Researcher: A glutamate on one strand of the target lies under the antibody's CDR-H2 loop. The target is a PLAT domain-containing protein from Candidatus Omnitrophota, possibly just one domain of it.

Target: MSLKNQFSVDVINCFLNTAEFAEVITYAPEGQAAKDINAIVVRGRLEPGSEDQGRGLQNQAEIYIANDATEGVTSVDKKDDRITLNDIEGTSREARIIEVLHNDEGAWHLLLGW

Starting antibody Fv: VH: EVQLVQSGAEVKKPGASVKVSCKASGYSFTGGIIYWVRQAPGQGLEWIGEIWFSSDRKNFNEKFKSRATLTVDTSTSTAYLELSSLRSEDTAVYYCARHEPRYYWGQGTLVTVSS VL: DIQMTQSPSSLSASVGDRVTITCKASQNIGNYLAWFQQKPGKAPKGLIRSANTLQSGVPSRFSGSGSGTDFTLTISSLQPEDFATYYCQQRQSIPQTFGQGTKVEIK

A model of the two together, with the target as the first chain:
């Protein structure tokens, strides 16, 4: 279980505000300017030959972003919002939101695919 | 390193169209956003719009929306701005720029509209 | 549209001076502000993103501060290569908009 999955909303927002745990992604609500926000990004395995090393697993990531108008977003349109982030190999990818895994007053937890 | 190389200067008459190209080179690039910005002589910068390279997502400054067409050719890593119904006030240097991780700018394309 | 107003529109300074340029947004843009440098006949060059994050390769004498509506670019010790026009840009909403520019000239 990752450190990110065990923390409360307040602790996740703290980690989102530190360079050690967060990376910058681009979030684009449909029809709005793309914005650069901090995210905690959870990626699949890097090593070939793992049983988890499928094309679907390589093309997916989970993110945590703030539920905040400035540091994140206050709404998520699963169908039409888009995200740019680096995949596990460092290649820039345009991702769609597959699922909203969780949301609360402090954070969104999203499953992304590309 | 990523470079954005734009097409050469153009001279057009009012009412014509111009198509400016912006070719990306360096890395294989499968996602990202290209912005288009212009600068009239002696003036500041004006955002025209943006296009996402792998999706067909586009956003426009409303001022240009009816006359501007943004396209990409992913096989050549080239973005295009076409501006139609040109007027003398469209005389400007047209820049493409890449959104993050670095905000790279093309060298600019001077478009002159004169009768 | 969000209006971006820079102050001053021009300034004269000597090498070694501390230079401060301000940028005011007509509404809250959080930290979605960038600073650019442009020399005559050249494309703009990125200096600062996200209000205070220095772009790679930009000298540490450049710094940015502010959030919301009031932003500042500071050059701590002006160098000969810093004489240029500086622009702020908001990246919060469409259309993205630029300040009118601040020309920094040699005294």
């Amino acid at each position: 279980m990752s450190l990110k999955n065990q923390f409360s909303v307040d602790v996740i927002n703290c980690f989102l505000n530190t360079a050690e745990f967060a990376e910058v992604i681009t979030y684009a609500p449909e029809g709005q300017a793309a914005k650069d926000i901090n995210a905690i990004v959870v990626r699949g395995r890097l090593e070939p030959g793992s049983e988890d090393q499928g094309r679907g697993l390589q093309n997916q990531a989970e993110i945590y972003i703030a539920n905040d108008a400035t540091e994140g977003v206050t709404s998520v349109d699963k169908k039409d919002d888009r995200i740019t982030l680096n995949d596990i190999e460092g290649t820039s990818r345009e991702a769609r939101i597959i699922e909203v895994l969780h949301n609360d007053e402090g954070a969104w937890h999203l499953l992304l695919g590309w | 390193e990523v470079q954005l190389v734009q097409s050469g200067a153009e001279v057009k008459k009012p009412g014509a169209s111009v198509k400016v190209s912006c070719k990306a080179s360096g890395y294989s690039f499968t996602g990202g956003i290209i912005y288009w910005v212009r600068q009239a002589p002696g003036q500041g910068l004006e955002w025209i719009g943006e296009i996402w390279f792998s999706s067909d997502r586009k956003n426009f400054n409303e001022k240009f929306k009816s006359r501007a067409t943004l396209t990409v050719d992913t096989s050549t890593s080239t973005a295009y701005l076409e501006l139609s119904s040109l007027r003398s006030e469209d005389t400007a240097v047209y820049y493409c720029a890449r959104h993050e991780p670095r905000y790279y700018w093309g060298q600019g394309t001077l478009v002159t509209v004169s009768s | 549209d969000i209006q971006m107003t820079q102050s001053p529109s021009s300034l004269s300074a000597s090498v070694g001076d501390r230079v401060t340029i301000t940028c005011k947004a007509s509404q809250n843009i959080g930290n979605y502000l960038a600073w650019f440098q442009q020399k005559p006949g050249k494309a703009p060059k990125g200096l600062i993103r996200s209000a205070n994050t220095l772009q790679s390769g930009v000298p540490s004498r450049f710094s940015g501060s502010g959030s919301g509506t009031d932003f500042t670019l500071t050059i701590s010790s002006l160098q000969p290569e810093d004489f240029a026009t500086y622009y702020c840009q908001q990246r919060q909403s469409i259309p993205q908009t630029f300040g009118q520019g601040t020309k920094v000239e040699i005294k």

How do they meet?

Modeller: That glutamate, Glu94, hydrogen-bonds with H:Ser55 and lies against H:Trp52. Elsewhere on the site, Asp36 meets H:His99, L:Tyr32 and L:Arg91. H: and L: mark the antibody's heavy and light chains, unprefixed residues are the target's, and numbering is sequential along each chain. All structures and binding changes here are computed, and none is confirmed by measurement. Each variant is compared with the incumbent, the best design so far.

Researcher: What do H:Trp52Phe and H:Ser54Ala do together?

Modeller: The calculation disfavors them. The tryptophan rests against Ala28, Arg82, Ile83 and Glu94, while the serine only grazes Glu94. The variant cannot be placed reliably, so its contacts cannot tell us which mutation is responsible.

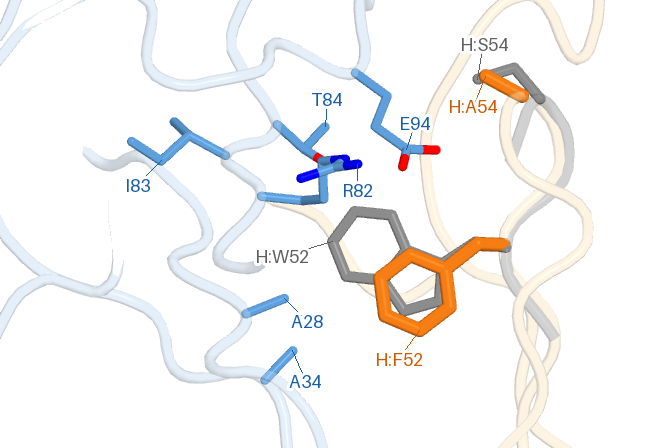
H:Trp52Phe and H:Ser54Ala near Ala28, Arg82, Ile83 and Glu94, with old side chains gray, new ones orange and target residues blue. In every panel, a dashed line is a polar contact in that particular model; the discussion ignores those that don't recur across predictions.

Researcher: And H:Ser54Ala alone?

Modeller: It is predicted to be harmful, again without a dependable pose. Alanine lacks the serine's hydroxyl, which may matter more beside Glu94 than the faint contact suggests.

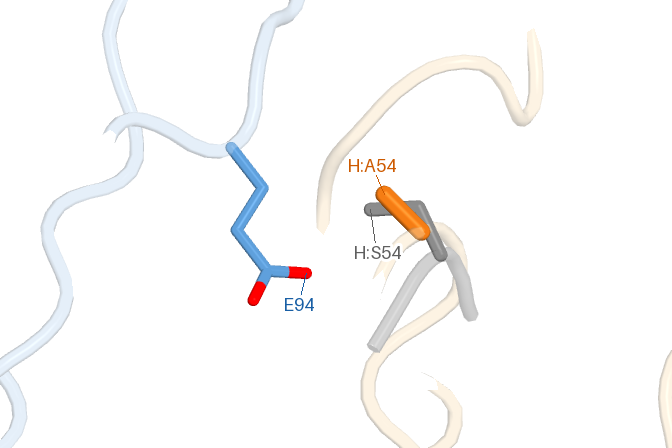
H:Ser54Ala beside Glu94.

Researcher: What about H:Ser55Asp?

Modeller: The modelled interaction gets weaker. The serine hydrogen-bonds to Glu94 through both backbone and side chain. Aspartate could bring a repelling negative charge to that spot, though the new pose is too uncertain to show it.

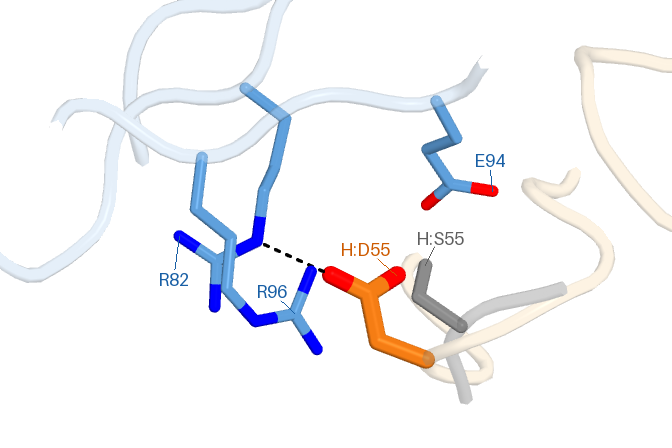
H:Ser55Asp with Arg82, Glu94 and Arg96.

Researcher: How does L:Tyr32Trp fare?

Modeller: It is strongly favored by the calculation and becomes the incumbent. Tryptophan covers Lys35, Asp36 and Ile37 as tyrosine does, but gives up the hydrogen bond to the Thr70 backbone. H:Trp52 now reaches Thr84, L:Arg49 meets Val24, and the L:Gln92 backbone bonds to Lys35, although H:Arg57 loses its bond to Ala28. The broader ring probably seats the whole antibody better.

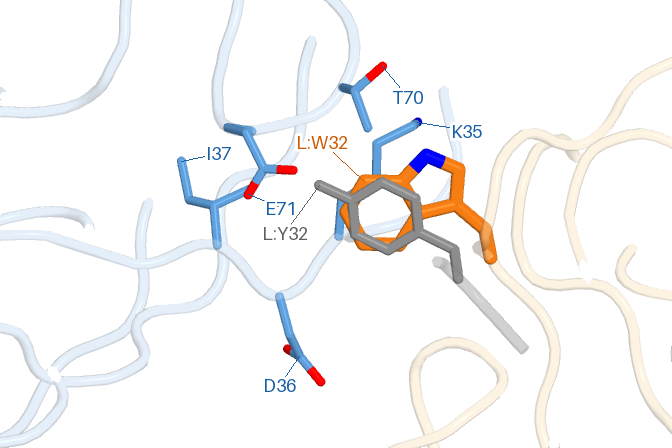
L:Tyr32Trp with Lys35, Asp36, Ile37, Thr70 and Glu71.

Researcher: Suppose we combine H:Gly31Pro and H:Ser54Glu.

Modeller: That variant is less likely to bind, by the model. The glycine's backbone bonds to Ser92, whereas proline, which has no amide hydrogen, makes no lasting contact. The new glutamate forms a salt bridge with Arg93 and still hydrogen-bonds to Glu94, but puts like charges close together. Either cost could outweigh the gains, which include H:Ile33 reaching Thr84.

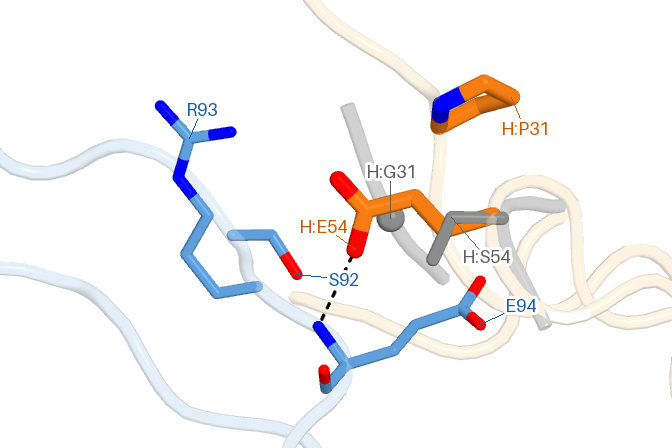
H:Ser54Glu and H:Gly31Pro with Ser92, Arg93 and Glu94.

Researcher: What happens with H:Ser55Gly?

Modeller: The modelled interaction gets stronger, and this is the new incumbent. Position 55 loses its bonds to Glu94, but neighboring H:Asp56 gains salt bridges with Arg82 and Arg96, and H:Arg57 regains the Ala28 backbone. Glycine's flexibility plausibly lets the loop settle differently. The serine's bonds thus look dispensable, and the earlier aspartate's trouble may lie in its charge or shape.

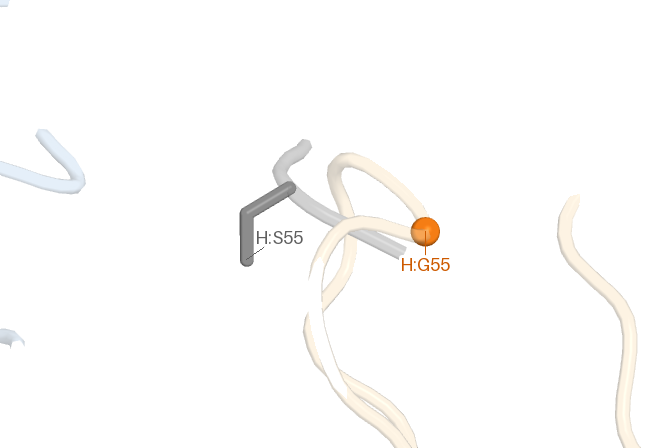
H:Ser55Gly, with the old binder laid onto the new pose and no target residue near enough to draw.

Researcher: Take H:Gly31Glu with L:Asn31Ser.

Modeller: They are predicted to be very harmful. In the incumbent, the glycine brushes Ser92 and Glu94, and the asparagine brushes Thr70. Another acid near Glu94 is a plausible problem, but the pose is unreliable and the mutations are not separated.

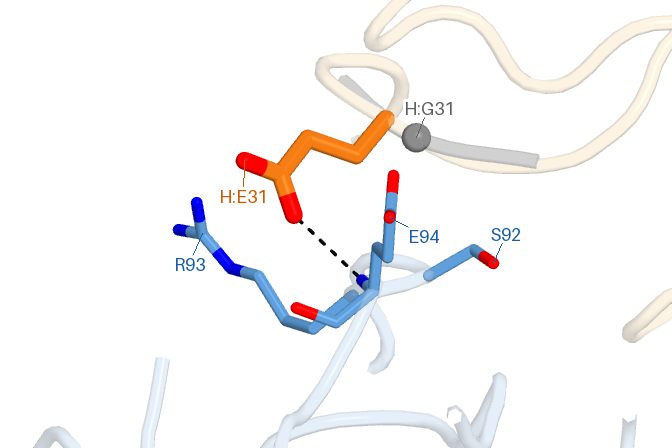
H:Gly31Glu with Ser92, Arg93 and Glu94.

Researcher: And H:Tyr27Arg with L:Arg49Tyr?

Modeller: The calculation strongly disfavors the pair. Heavy position 27 loses its slight contact with Glu89. Light position 49, in the framework, trades Val24 for Asp36, while H:Pro101 takes up Val24 and L:Ser50 bonds to the Asp36 backbone. These exchanges do not explain so large a drop.

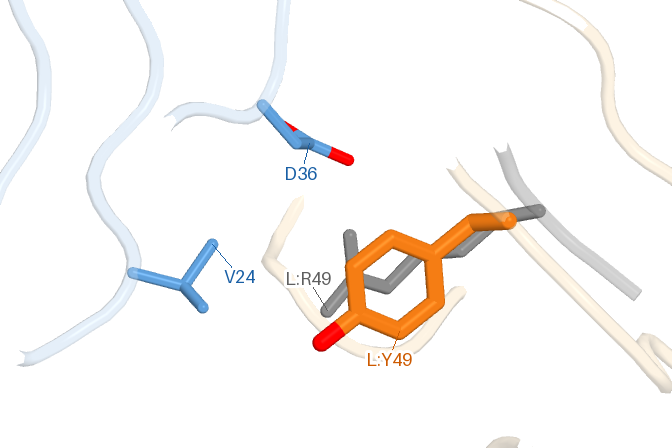
L:Arg49Tyr with Val24 and Asp36.

Researcher: What does H:His99Arg do?

Modeller: By the model, it makes binding much less likely. Histidine fits against Thr26, Ala34 and Asp36 and hydrogen-bonds to the aspartate. Arginine makes a salt bridge with Asp36 and bonds to the Ala34 backbone, but loses the close fit against Thr26 and Asp36. A compact ring seems to be worth more here than an ion pair.

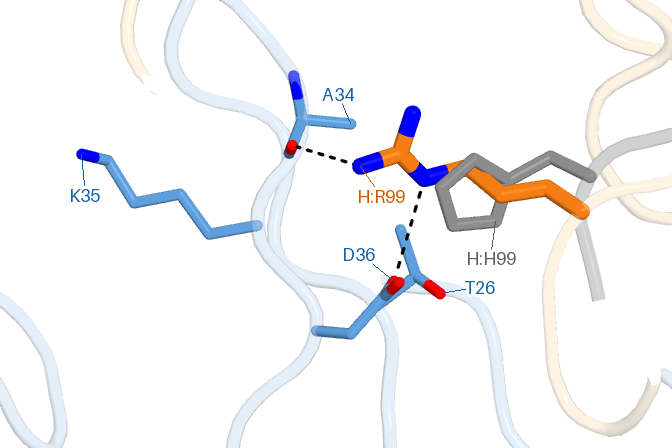
H:His99Arg with Thr26, Ala34, Lys35 and Asp36.

Researcher: How about H:Tyr27Asn plus H:Ile33His?

Modeller: The modelled interaction gets much weaker. The tyrosine only skims Glu89, and the isoleucine Thr26 and Ala34, yet the variant has no trustworthy placement. They may support the shape of CDR-H1, but the contacts leave the cause open.

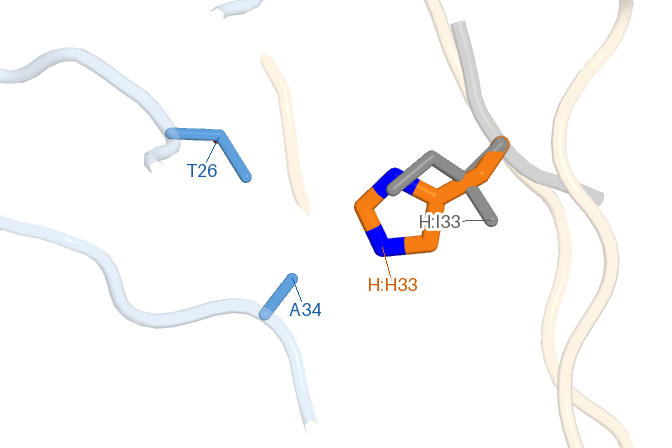
H:Ile33His with Thr26 and Ala34.

Researcher: What about H:Ser54Ile?

Modeller: It is predicted to be very harmful. In this incumbent the serine bonds to Glu94 through both backbone and hydroxyl. Isoleucine is bulkier and has no hydroxyl, and its pose is uncertain. Together with the alanine and glutamate variants, this suggests a need for a small, neutral hydrogen-bond donor.

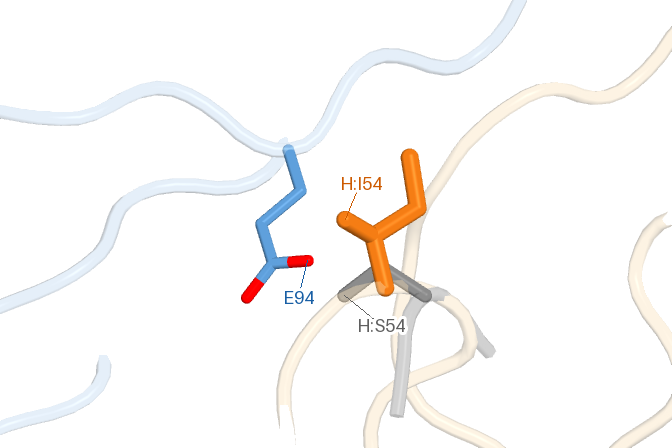
H:Ser54Ile beside Glu94.

Researcher: And L:Asn31Lys together with L:Ile94Leu?

Modeller: The calculation favors them, and both carry forward in a new incumbent. Where asparagine just reaches Thr70, lysine lies along it and forms a salt bridge with Glu71. Leucine keeps isoleucine's contacts with Gln32 and Ala33. H:Arg57 settles against Ala28 and moves away from the like-charged Arg82, while L:Gln96 lets go of Ala33. The salt bridge is an appealing explanation, but neither mutation is tested alone.

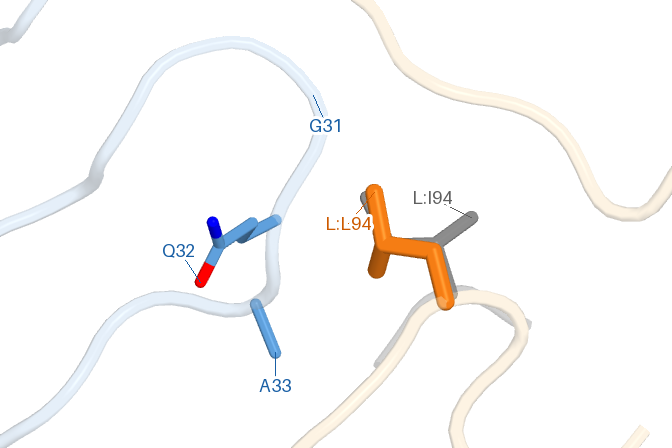
L:Ile94Leu with Gly31, Gln32 and Ala33.

Researcher: What comes of H:Tyr35Asp?

Modeller: A weaker modelled interaction. The tyrosine has only a marginal contact with Ala34, and aspartate makes no stable one. H:Arg57 also loses its fit against Ala28 and its bond to Pro29, drifting toward Arg82, and H:His99 leaves Thr26. The ring may be bracing those neighbors.

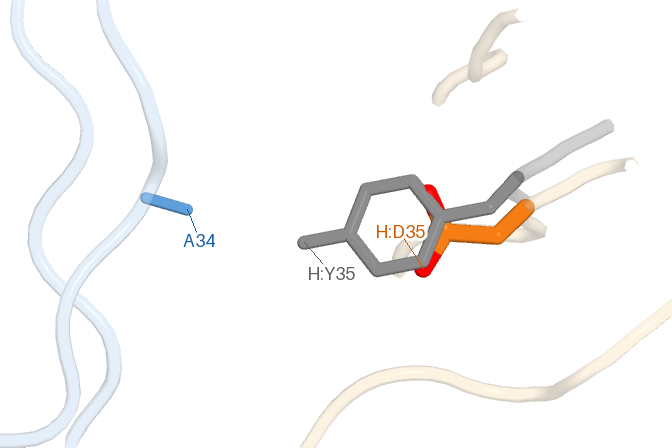
H:Tyr35Asp beside Ala34.

Researcher: And H:Trp52Leu?

Modeller: It is disfavored by the calculation. Tryptophan spans Ala28, Arg82, Ile83, Thr84 and Glu94, but leucine reaches only Arg82 and Glu94. The backbones of H:Gly32 and H:Phe53 lose their bonds to Glu94, and H:Asp56 comes close to its negative charge. Despite new contacts with Arg93 and Glu30 elsewhere, the large ring appears necessary to fill this patch and position the loops.

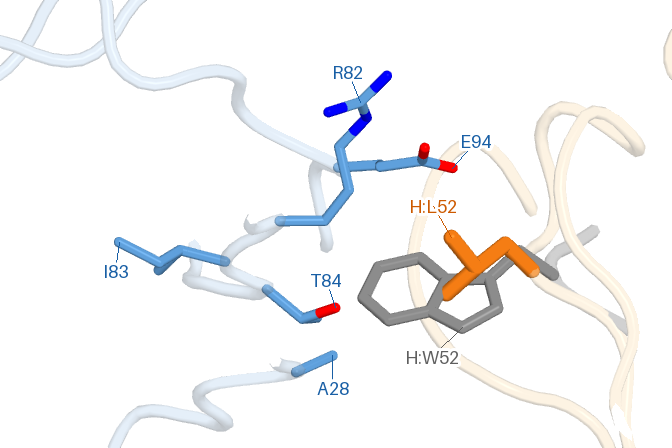
H:Trp52Leu with Ala28, Arg82, Ile83, Thr84 and Glu94.

Researcher: How does L:Arg91Tyr compare?

Modeller: It is predicted to be harmless but no help, so the incumbent stays. The arginine's starting salt bridge with Asp36 is already absent, and either side chain merely grazes Ala33, Ala34 and Lys35. L:Gln96 regains Ala33 while L:Arg49 loses Val24, possibly an even trade.

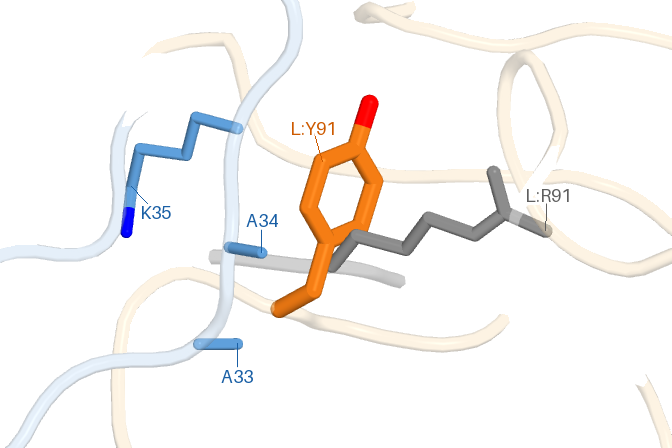
L:Arg91Tyr with Ala33, Ala34 and Lys35.

Researcher: What about H:Ser28Phe with H:Gly31Tyr?

Modeller: The model makes this variant less likely to bind. Position 28 swaps a faint contact with Ser92 for one with Gly90. Tyrosine lies against Glu94, but the glycine's backbone bond to Ser92 disappears, as does the bond from H:Thr30. Losing that hold on the strand may be the cost, though every Gly31 replacement comes with a second mutation.

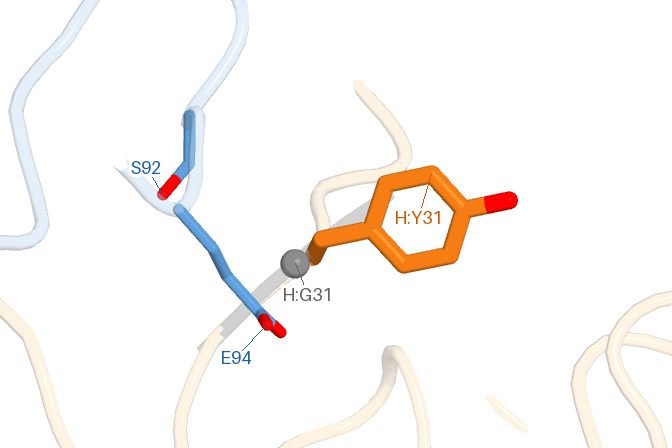
H:Gly31Tyr with Ser92 and Glu94.

Researcher: And H:Ser28Arg with H:Tyr103Gln?

Modeller: The modelled interaction is about unchanged, and neither mutation is kept. The serine's slight contact with Ser92 and the tyrosine's hydrogen bond to Asp36 both vanish, with no steady replacements. H:Arg57 and L:Trp32 also lose contacts, while H:Pro101 gains Val24. The contacts do not explain why this costs so little.

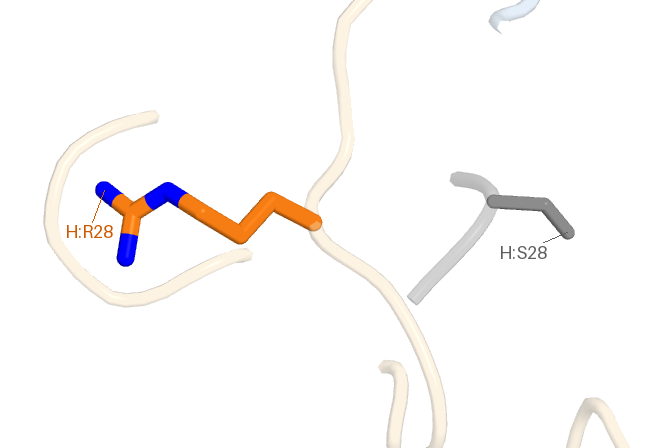
H:Ser28Arg, with the old binder laid onto the new pose and no target residue near enough to draw.

Researcher: Which design comes out best overall?

Modeller: The one carrying H:Ser55Gly, L:Asn31Lys, L:Tyr32Trp and L:Ile94Leu. The calculation strongly favors it over the start, although its predicted interface is only moderately confident.

Final antibody Fv: VH: EVQLVQSGAEVKKPGASVKVSCKASGYSFTGGIIYWVRQAPGQGLEWIGEIWFSGDRKNFNEKFKSRATLTVDTSTSTAYLELSSLRSEDTAVYYCARHEPRYYWGQGTLVTVSS VL: DIQMTQSPSSLSASVGDRVTITCKASQNIGKWLAWFQQKPGKAPKGLIRSANTLQSGVPSRFSGSGSGTDFTLTISSLQPEDFATYYCQQRQSLPQTFGQGTKVEIK

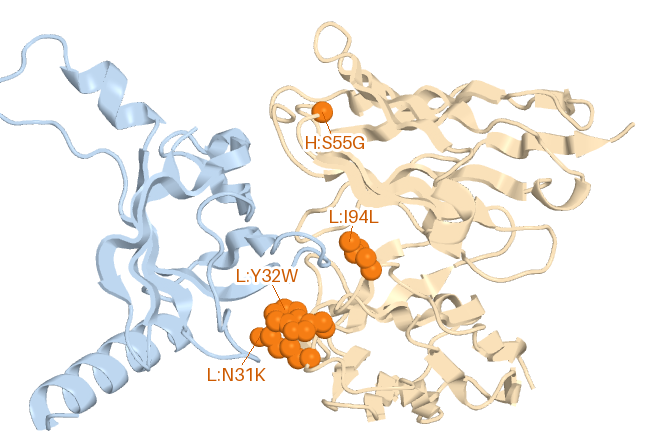
The whole final complex, with the target pale blue, the binder pale orange and side chains that differ from the start as orange spheres.

Researcher: So what does this target want from a binder?

Modeller: The predictions favor a broad aromatic ring on each side of the site: H:Trp52 over Ala28, Arg82 to Thr84 and Glu94, and L:Trp32 over Lys35 to Ile37. Along the strand from Ser92 to Glu94, they favor hydrogen bonds from the heavy-chain backbone and a small hydroxyl at H:Ser54, probably helped by glycine at H:31. Glycine at H:55 appears to let H:Asp56 pair with Arg82 and Arg96, while H:Arg57 holds the target's backbone.

At Asp36 they prefer the compact H:His99, with H:Tyr35 as likely support. L:Lys31 facing Glu71 and L:Leu94 against Gln32 and Ala33 are favored as a pair, and L:91 tolerates arginine or tyrosine.

The predictions argue against extra acids near Glu94, nonpolar side chains at H:54, a smaller residue at H:52, and trading a close fit for a salt bridge. They also suggest caution with residues that hardly contact the target, since these may hold the binding loops in shape.